Interviewer: The target is a C-type lysozyme inhibitor domain-containing protein from Alphaproteobacteria, possibly just one domain of it. What chemical problem does the site pose for an antibody Fv?

Designer: It consists mostly of strands, with greasy side chains interspersed among acids and arginines. A binder has to cover the nonpolar patches while accommodating charges of both signs. All the structures and outcomes here are computed, and none reflects a measured affinity.

Interviewer: The target sequence is: MSGFAAVALMLGLGLPAAANAEGARIVFDCTGADGTITRFVVAPVETDATGKGPIRVIFSGKTYDGVAASNRGPFQFGTEAEHFALLIEGEADGGGLKAQLHHATATASTLTPFTCETDI

The starting Fv is: VH: QVQLKESGPGLVAPSQSLSITCTVSGFSLTDYGVNWIRQPPGKGLEWLGMIWHDGDTAYNSALKSRLSITKDNSKSQVFLKMNSLQTDDTARYYCARGLIKRSPLGDFAYWGQGTLVTVSA VL: DIQMTQTTSSLSASLGDRVTISCRASHDIELYLNWYQQKPDGTLKLLIYYAVFLLSGVPSRFSGSGSGTDYSLTISNLEQEDVATYFCQQDRKLPWTFGGGTKLEIK

Predicted structure:
């Protein structure tokens, strides 16, 4: 599946579109407690019909490899030294999705609550 | 289909006020914000301001003292008012909508055709 | 305010060429960069959002790249319909700001 996406892009050029052309990438625009917007883009690499499998996540100006448990997450991504999990907890009052970002390093672990909007 | 259309006065005298209406269809103003952008003839694009889905506003600080953006959700209309017009306010004025419902980000996936406003004595 | 600079204001190329248009931000914009095409009739279209993502319906010969303060739009296999002015725009921090535009012509 990941090779399929890469081959399509190599032949077609100009489109990071294997994620776009072959299934919807998921855009989350997440609002924190201070009103700041954080964008997560979840691009499937090789996921099944429920959205489970390898993903790529673009967040905070960086691209991370990761894995999704489903189209509704959890989405786990990062490196060995710095791990993130975007957890979708349900629907918020007034629309949108309740979510948390778990951020873990060797010495620290935090949960940041968000209300997220998505294009799906 | 998502559509936005600007309607404005065409010609306005200096020192007067500009009023432009953006009429939208295919989406609700309670779901998406609307942005205003202008382009003087032969020049680049300048963001003027926006009104969010919830009615909150933001303005380009260079123009903030002269701008007012309001809306009527039930009529699917957004209104731009600009006071104290000068000749360098001559431009094509556009309204635009972002990509994601309720997101304030400026990835303007849908644009109106723009309306030309000429400020001339 | 974040300043957006497109140093090349006009660019001339041949059909079939690969063309790269550059955009620089005064501050790190963390991929919060969009590319627009403006046709000669004034019509505006979003091509690329979040630096690298092609909007649905945009031809695959368009691609975006970059990070930090430096970004590029690439058009492969240039076609006559690509005659337009191209603007970059940041949406990292209000006010949203645009580059000065790059006018692309076929020679």
């Amino acid at each position: 599946m990941s090779g399929f996406a890469a081959v399509a892009l190599m032949l077609g050029l100009g489109l990071p579109a294997a994620a776009n052309a072959e299934g919807a990438r998921i855009v989350f625009d997440c609002t924190g407690a201070d009103g700041t917007i954080t964008r997560f883009v979840v691009a499937p690499v090789e996921t099944d019909a429920t959205g489970k499998g390898p993903i790529r996540v673009i967040f905070s100006g960086k691209t991370y490899d990761g894995v999704a448990a489903s189209n509704r997450g959890p989405f786990q991504f990062g490196t060995e030294a710095e791990h993130f999990a975007l957890l979708i907890e349900g629907e918020a009052d007034g629309g949108g999705l309740k979510a948390q970002l778990h951020h873990a390093t060797a010495t620290a672990s935090t949960l940041t609550p968000f209300t997220c909007e998505t294009d799906i | 289909q998502v559509q936005l259309k600007e309607s404005g006065p065409g010609l306005v005298a200096p020192s007067q006020s500009l009023s432009i209406t953006c009429t939208v269809s295919g989406f609700s103003l309670t779901d998406y914000g609307v942005n205003w952008i202008r382009q003087p003839p032969g020049k680049g694009l300048e963001w003027l301001g926006m009104i969010w889905h919830d009615g909150d506003t933001a303005y380009n600080s260079a123009l903030k003292s002269r701008l007012s953006i309001t809306k009527d959700n039930s009529k699917s209309q957004v209104f731009l008012k600009m006071n104290s017009l000068q000749t360098d306010d001559t431009a094509r004025y556009y309204c635009a909508r972002g990509l994601i419902k309720r997101s304030p980000l400026g990835d303007f996936a849908y644009w109106g055709q723009g309306t030309l406003v000429t400020v001339s004595a | 305010d974040i300043q957006m600079t497109q140093t090349t204001s006009s660019l001339s190329a041949s059909l079939g060429d690969r063309v790269t248009i550059s955009c620089r931000a005064s501050h790190d914009i963390e991929l919060y960069l969009n590319w627009y095409q403006q046709k000669p009739d004034g019509t505006l279209k979003l091509l690329i959002y979040y630096a690298v993502f092609l909007l649905s319906g945009v031809p695959s010969r368009f691609s975006g790249s970059g990070s930090g303060t430096d970004y590029s739009l690439t058009i492969s296999n240039l076609e006559q319909e690509d005659v337009a002015t191209y603007f970059c725009q940041q949406d990292r921090k209000l006010p949203w700001t645009f580059g000065g535009g790059t006018k692309l012509e076929i020679k």

Numbering runs sequentially along each chain, with no antibody scheme. How do the two meet?

Designer: VH uses CDR-H3 to cover the target's Val27, Asp29, Ile37 and the stretch from Glu117 to Asp119. VL lies over Arg25, Val41, Ile58 and Gly61. Both chains reach the target's Arg39.

Interviewer: The first mutant has leucine in place of VH Ile100, a CDR-H3 residue touching the target's Val27, Asp29, Glu117, Thr118 and Asp119. True or false: this weakens predicted binding.

Designer: True, it is predicted to be weaker. Leucine keeps the other neighbours but loses Glu117, and the pose shifts. The two side chains are equally large, so the position of the branch probably matters to the fit. We keep isoleucine.

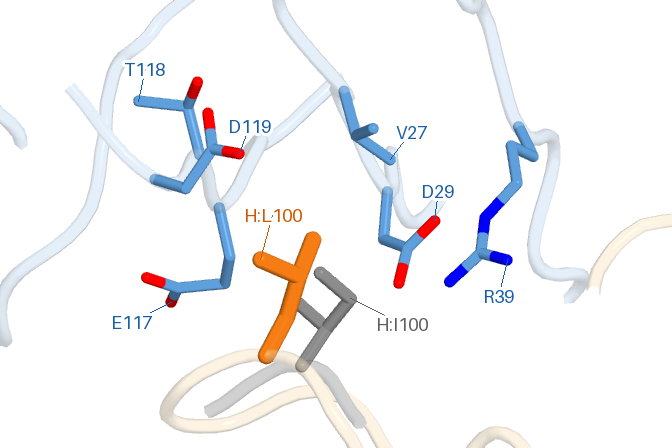
Leucine in place of VH Ile100, with the old side chain gray, the new one orange, and target residues including Val27, Asp29 and Glu117 blue. Here and below, any dashes link polar atoms that lie close in one sampled model; the text counts only contacts that most of the models share.

Interviewer: VL Val52, in CDR-L2, has no consistent contact with the target. Would threonine in its place be a step backward?

Designer: No, in the prediction it is more like standing still. Threonine finds no lasting partner either, which may be why adding a hydroxyl matters so little. Valine stays.

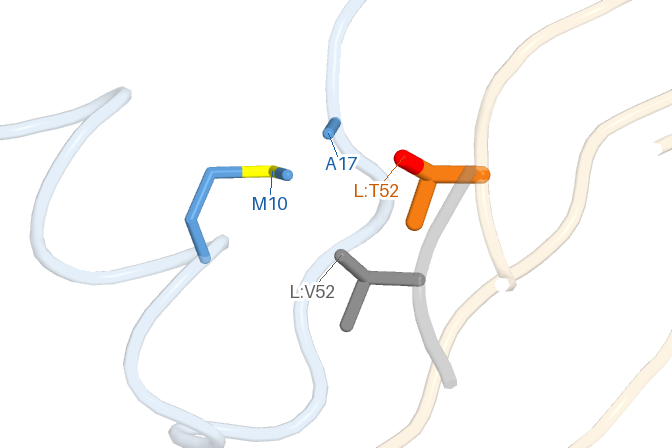
Threonine in place of VL Val52, shown with the target's Met10 and Ala17.

Interviewer: VL Tyr50, in the same loop, rests against the target's Arg39, Val41 and Ile58. With lysine in its place, is the mutant stronger or weaker than the best design so far?

Designer: Far weaker, as modelled, and it has no reliable docked arrangement. I infer that a positive charge is unwelcome beside Arg39 and two nonpolar side chains. The change is dropped.

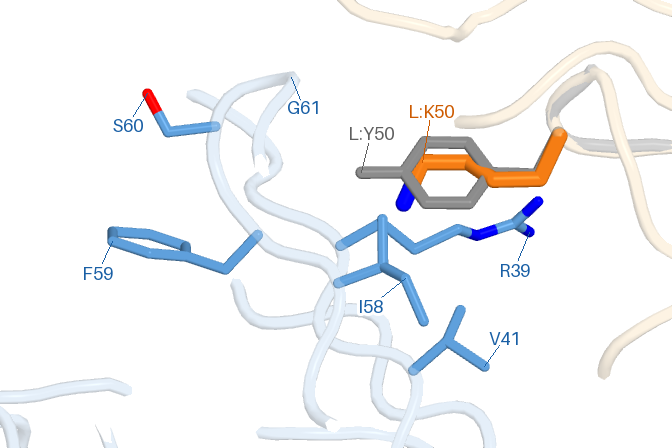
Lysine in place of VL Tyr50, laid onto the earlier design's pose beside the target's Arg39, Val41 and Ile58.

Interviewer: Take proline in place of VL Leu31, which meets the target's Gly61 from CDR-L1. True or false: the Fv becomes a weaker binder.

Designer: True, it is predicted to be much weaker, and its placement becomes uncertain. Proline restricts the backbone and removes an amide hydrogen, so it may distort the loop as well as shorten its reach. Leucine remains.

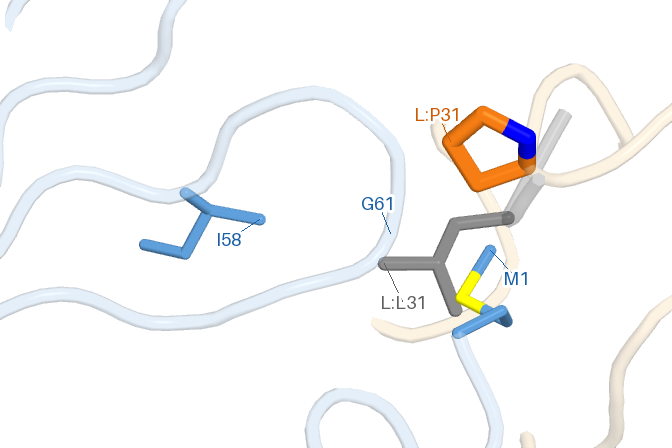
Proline in place of VL Leu31, shown with the target's Ile58 and Gly61.

Interviewer: VL Phe53, in CDR-L2, covers the target's Arg25, Val41 and Ile58. Would glycine in its place set the binder back?

Designer: Yes, computed binding worsens, and no dependable pose emerges. Glycine has no side chain to cover that patch, and it may also loosen the loop. We leave it out.

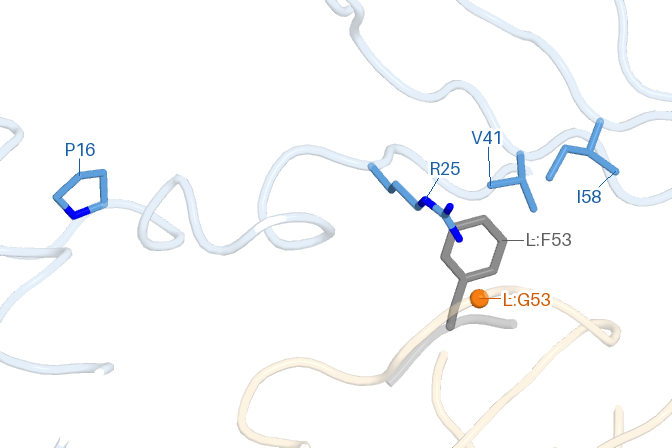
Glycine in place of VL Phe53, shown with the target's Arg25, Val41 and Ile58.

Interviewer: VL Glu30, in CDR-L1, only grazes the target's Ser60 and Gly61. Does glutamine in its place give a stronger or weaker binder than the best design so far?

Designer: A weaker one, by prediction. Glutamine brushes the same residues just as lightly, so the contacts don't explain the loss. The negative charge might help at longer range, but that is a guess. Glutamate stays.

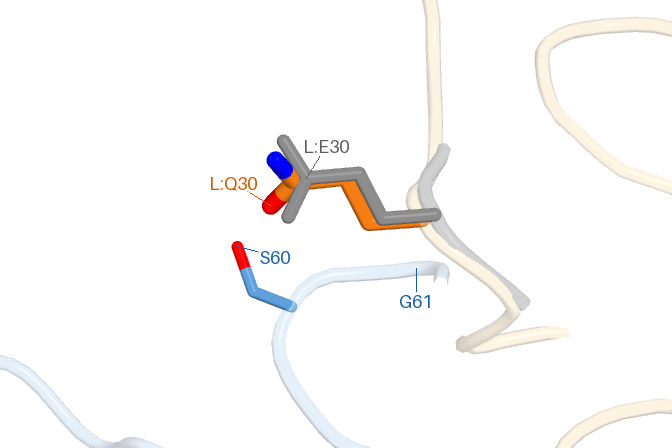
Glutamine in place of VL Glu30, shown with the target's Ser60 and Gly61.

Interviewer: Consider asparagine in place of VL Ser56, a CDR-L2 residue with no regular partner on the target. True or false: binding weakens.

Designer: False; predicted binding barely shifts. Asparagine reaches the target's Glu22, and the framework residue VL Tyr49 gains contact with Val27. Extra contact at the rim apparently need not add strength, and serine is retained.

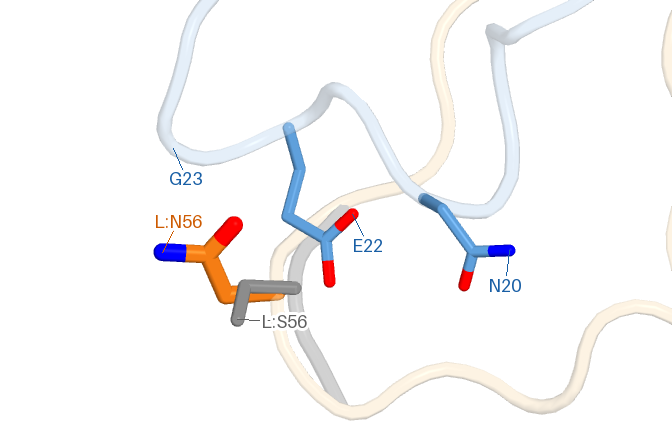
Asparagine in place of VL Ser56, shown with the target's Asn20, Glu22 and Gly23.

Interviewer: This mutant has arginine in place of VH Pro104 and isoleucine in place of VH Leu105. Both original residues lean on the target's Ile37 from CDR-H3. Would the pair be a step backward?

Designer: No, it is a predicted step forward. Arg104 still touches Ile37, while Ile105 meets the target's Asp29 and Arg39 as well as Ile37. VL Glu30 also settles against Ser60. Isoleucine may fit the strand surface more fully, and replacing proline may let the loop adjust, but the changes come together, so neither can take the credit. Both carry forward in what is now the best design so far.

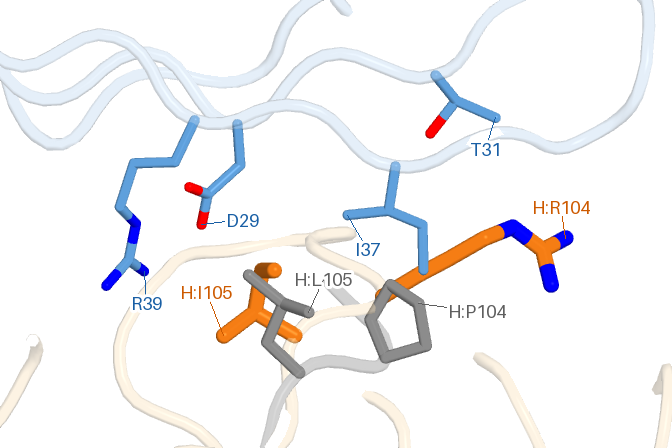
Arginine in place of VH Pro104 and isoleucine in place of VH Leu105, shown with the target's Asp29, Ile37 and Arg39.

Interviewer: Next door, VH Ser103 sits against the target's Asp29 and hydrogen-bonds to it. With tyrosine in its place, is the mutant stronger or weaker than the best design so far?

Designer: Much weaker in the prediction, with no convincing pose. Tyrosine has a hydroxyl too, but carries it at the far end of a ring. It probably crowds a spot where serine's short reach suits the carboxylate. We keep serine.

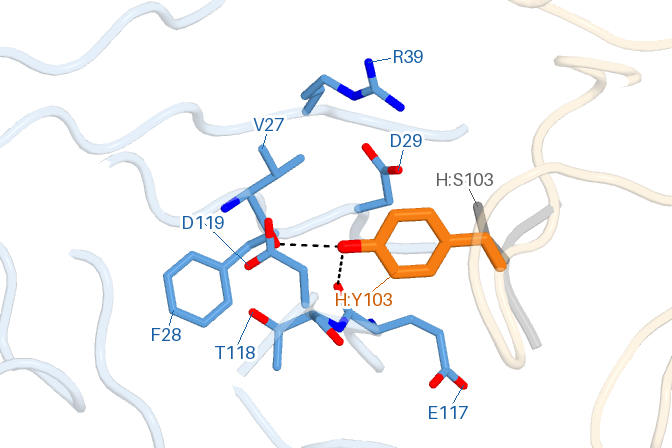
Tyrosine in place of VH Ser103, shown with target residues including Val27, Asp29 and Arg39.

Interviewer: Now take valine in place of VL Tyr50 together with histidine in place of VL Phe53. The original rings share the target's Val41 and Ile58, with Tyr50 also on Arg39 and Phe53 on Arg25. True or false: this makes a weaker binder.

Designer: True, the computed loss is large, and the Fv has no clear placement. Valine offers Arg39 no polar group, and histidine brings a more polar ring to a greasy patch. Either or both could be responsible, and neither is kept.

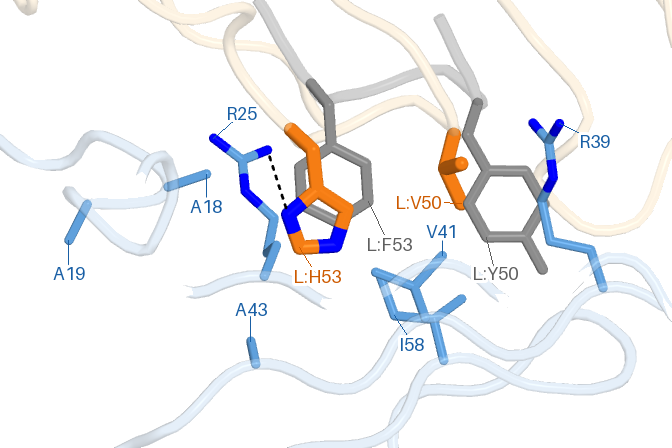
Valine in place of VL Tyr50 and histidine in place of VL Phe53, shown with the target's Arg25, Arg39, Val41 and Ile58.

Interviewer: VH Asp107, in CDR-H3, forms a salt bridge with the target's Arg39. Would asparagine in its place be a step backward?

Designer: Yes, predicted binding worsens sharply, and the pose can no longer be trusted. Asparagine has nearly the same shape without the charge, which suggests that the ion pair anchors this interface. Aspartate stays.

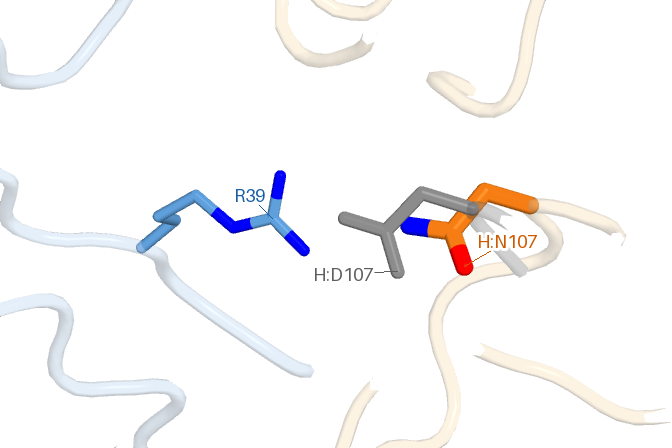
Asparagine in place of VH Asp107, shown with the target's Arg39.

Interviewer: Another mutant has asparagine in place of VH Ile100 and histidine in place of VL Glu30. In the best design so far, Ile100 touches the target's Val27, Glu117, Thr118 and Asp119, and Glu30 touches Ser60. Stronger or weaker?

Designer: Far weaker, as computed, and without a well-defined pose. Asparagine gives up a branched nonpolar surface, and histidine removes a negative charge. Each position has already scored a predicted loss with a gentler change, so both may contribute, though this mutant cannot separate them. Both are discarded.

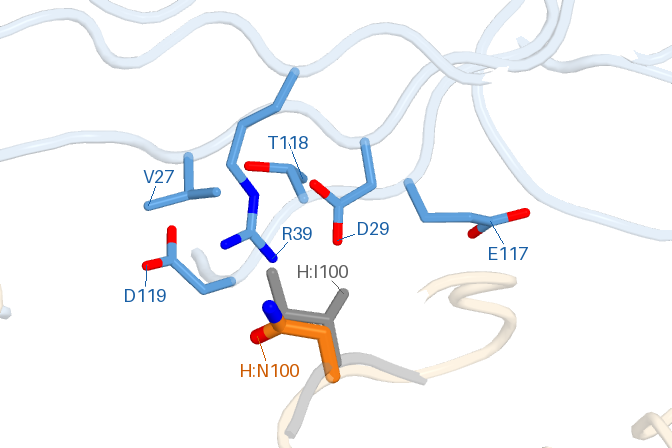
Asparagine in place of VH Ile100, laid onto the earlier design's pose near target residues including Val27, Glu117 and Thr118.

Interviewer: What about threonine in place of VL Tyr50, whose ring still lies against the target's Arg39, Val41 and Ile58? True or false: the binder gets weaker.

Designer: False, it is predicted to become stronger. Threonine hydrogen-bonds to Arg39 and keeps contact with Val41. Meanwhile VL Leu31 reaches the target's Ile58, and VL Glu30 meets Gly61. A small, neutral side chain with a hydroxyl seems to suit the arginine, where lysine would repel it. Similarly shaped valine lacks that hydroxyl, although its mutant also carries histidine at VL position 53, so the comparison is not clean. Threonine joins the best design so far.

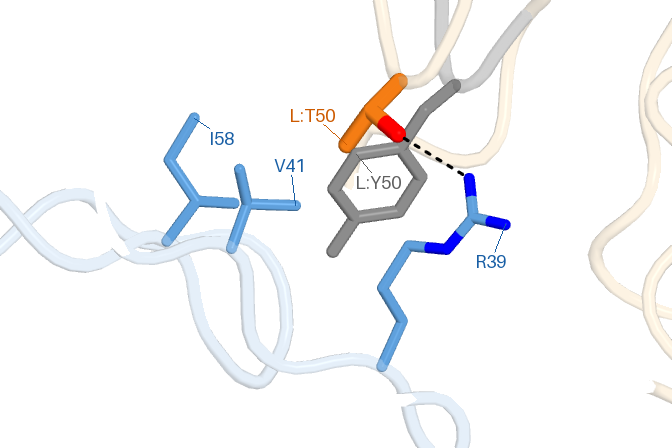
Threonine in place of VL Tyr50, shown with the target's Arg39, Val41 and Ile58.

Interviewer: In that design, VL Phe53 still covers the target's Arg25, Val41 and Ile58. Would methionine in its place be a step backward?

Designer: No, modelled binding takes a step forward. Methionine touches the same target residues, and VL Thr50 gains contact with Ile58 as VL Leu31 loses it. A flexible nonpolar chain may mould to this patch better than a rigid ring, while still supplying the cover that glycine cannot. Methionine is kept.

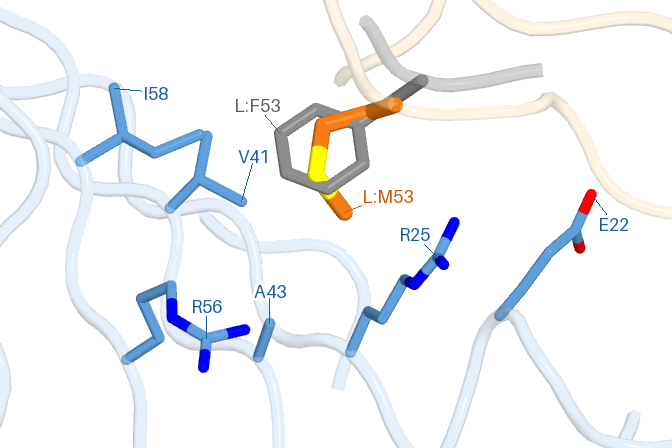
Methionine in place of VL Phe53, shown with target residues including Arg25, Val41 and Ile58.

Interviewer: Which design comes out best overall?

Designer: That one, combining VH Arg104 and Ile105 with VL Thr50 and Met53. It is predicted to bind far better than the starting Fv, and its interface is modelled with confidence.

Its sequence is: VH: QVQLKESGPGLVAPSQSLSITCTVSGFSLTDYGVNWIRQPPGKGLEWLGMIWHDGDTAYNSALKSRLSITKDNSKSQVFLKMNSLQTDDTARYYCARGLIKRSRIGDFAYWGQGTLVTVSA VL: DIQMTQTTSSLSASLGDRVTISCRASHDIELYLNWYQQKPDGTLKLLIYTAVMLLSGVPSRFSGSGSGTDYSLTISNLEQEDVATYFCQQDRKLPWTFGGGTKLEIK

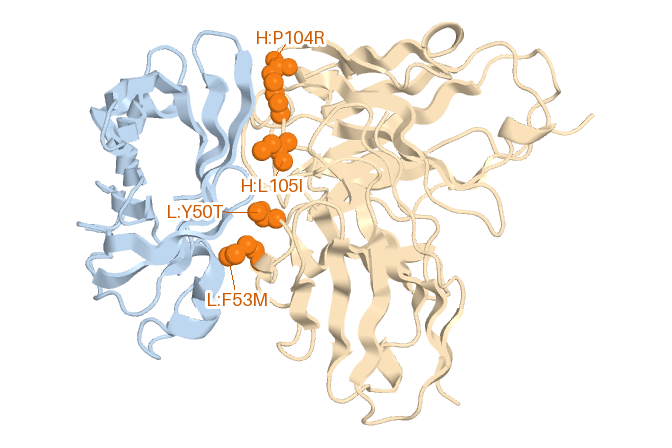
The whole final complex, with the target pale blue, the binder pale orange, and side chains that differ from the start as orange spheres.

Interviewer: So what does this target want from a binder?

Designer: The predictions favor surrounding its Arg39 with polar partners: a negative charge at VH 107, a small hydroxyl side chain at VL 50, and VL Tyr32 bonding to the arginine's backbone. Over the target's Val41 and Ile58, they favor flexible nonpolar bulk at VL 53.

Along CDR-H3, they favor isoleucine at VH 100, a small hydrogen-bond donor at VH 103 for the target's Asp29, and VH Arg104 and Ile105 as a pair over Ile37. VH Arg102 forms a salt bridge with the target's Glu117, though no mutant tests it. In CDR-L1, VL Glu30 and Leu31 are preferred to the alternatives tried, while the changes at VL 52 and 56 make little difference.

They argue against a positive charge at VL 50, neutralizing VH Asp107 or VL Glu30, a bulky ring at VH 103, proline at VL 31, and stripping the side chain from VL 53.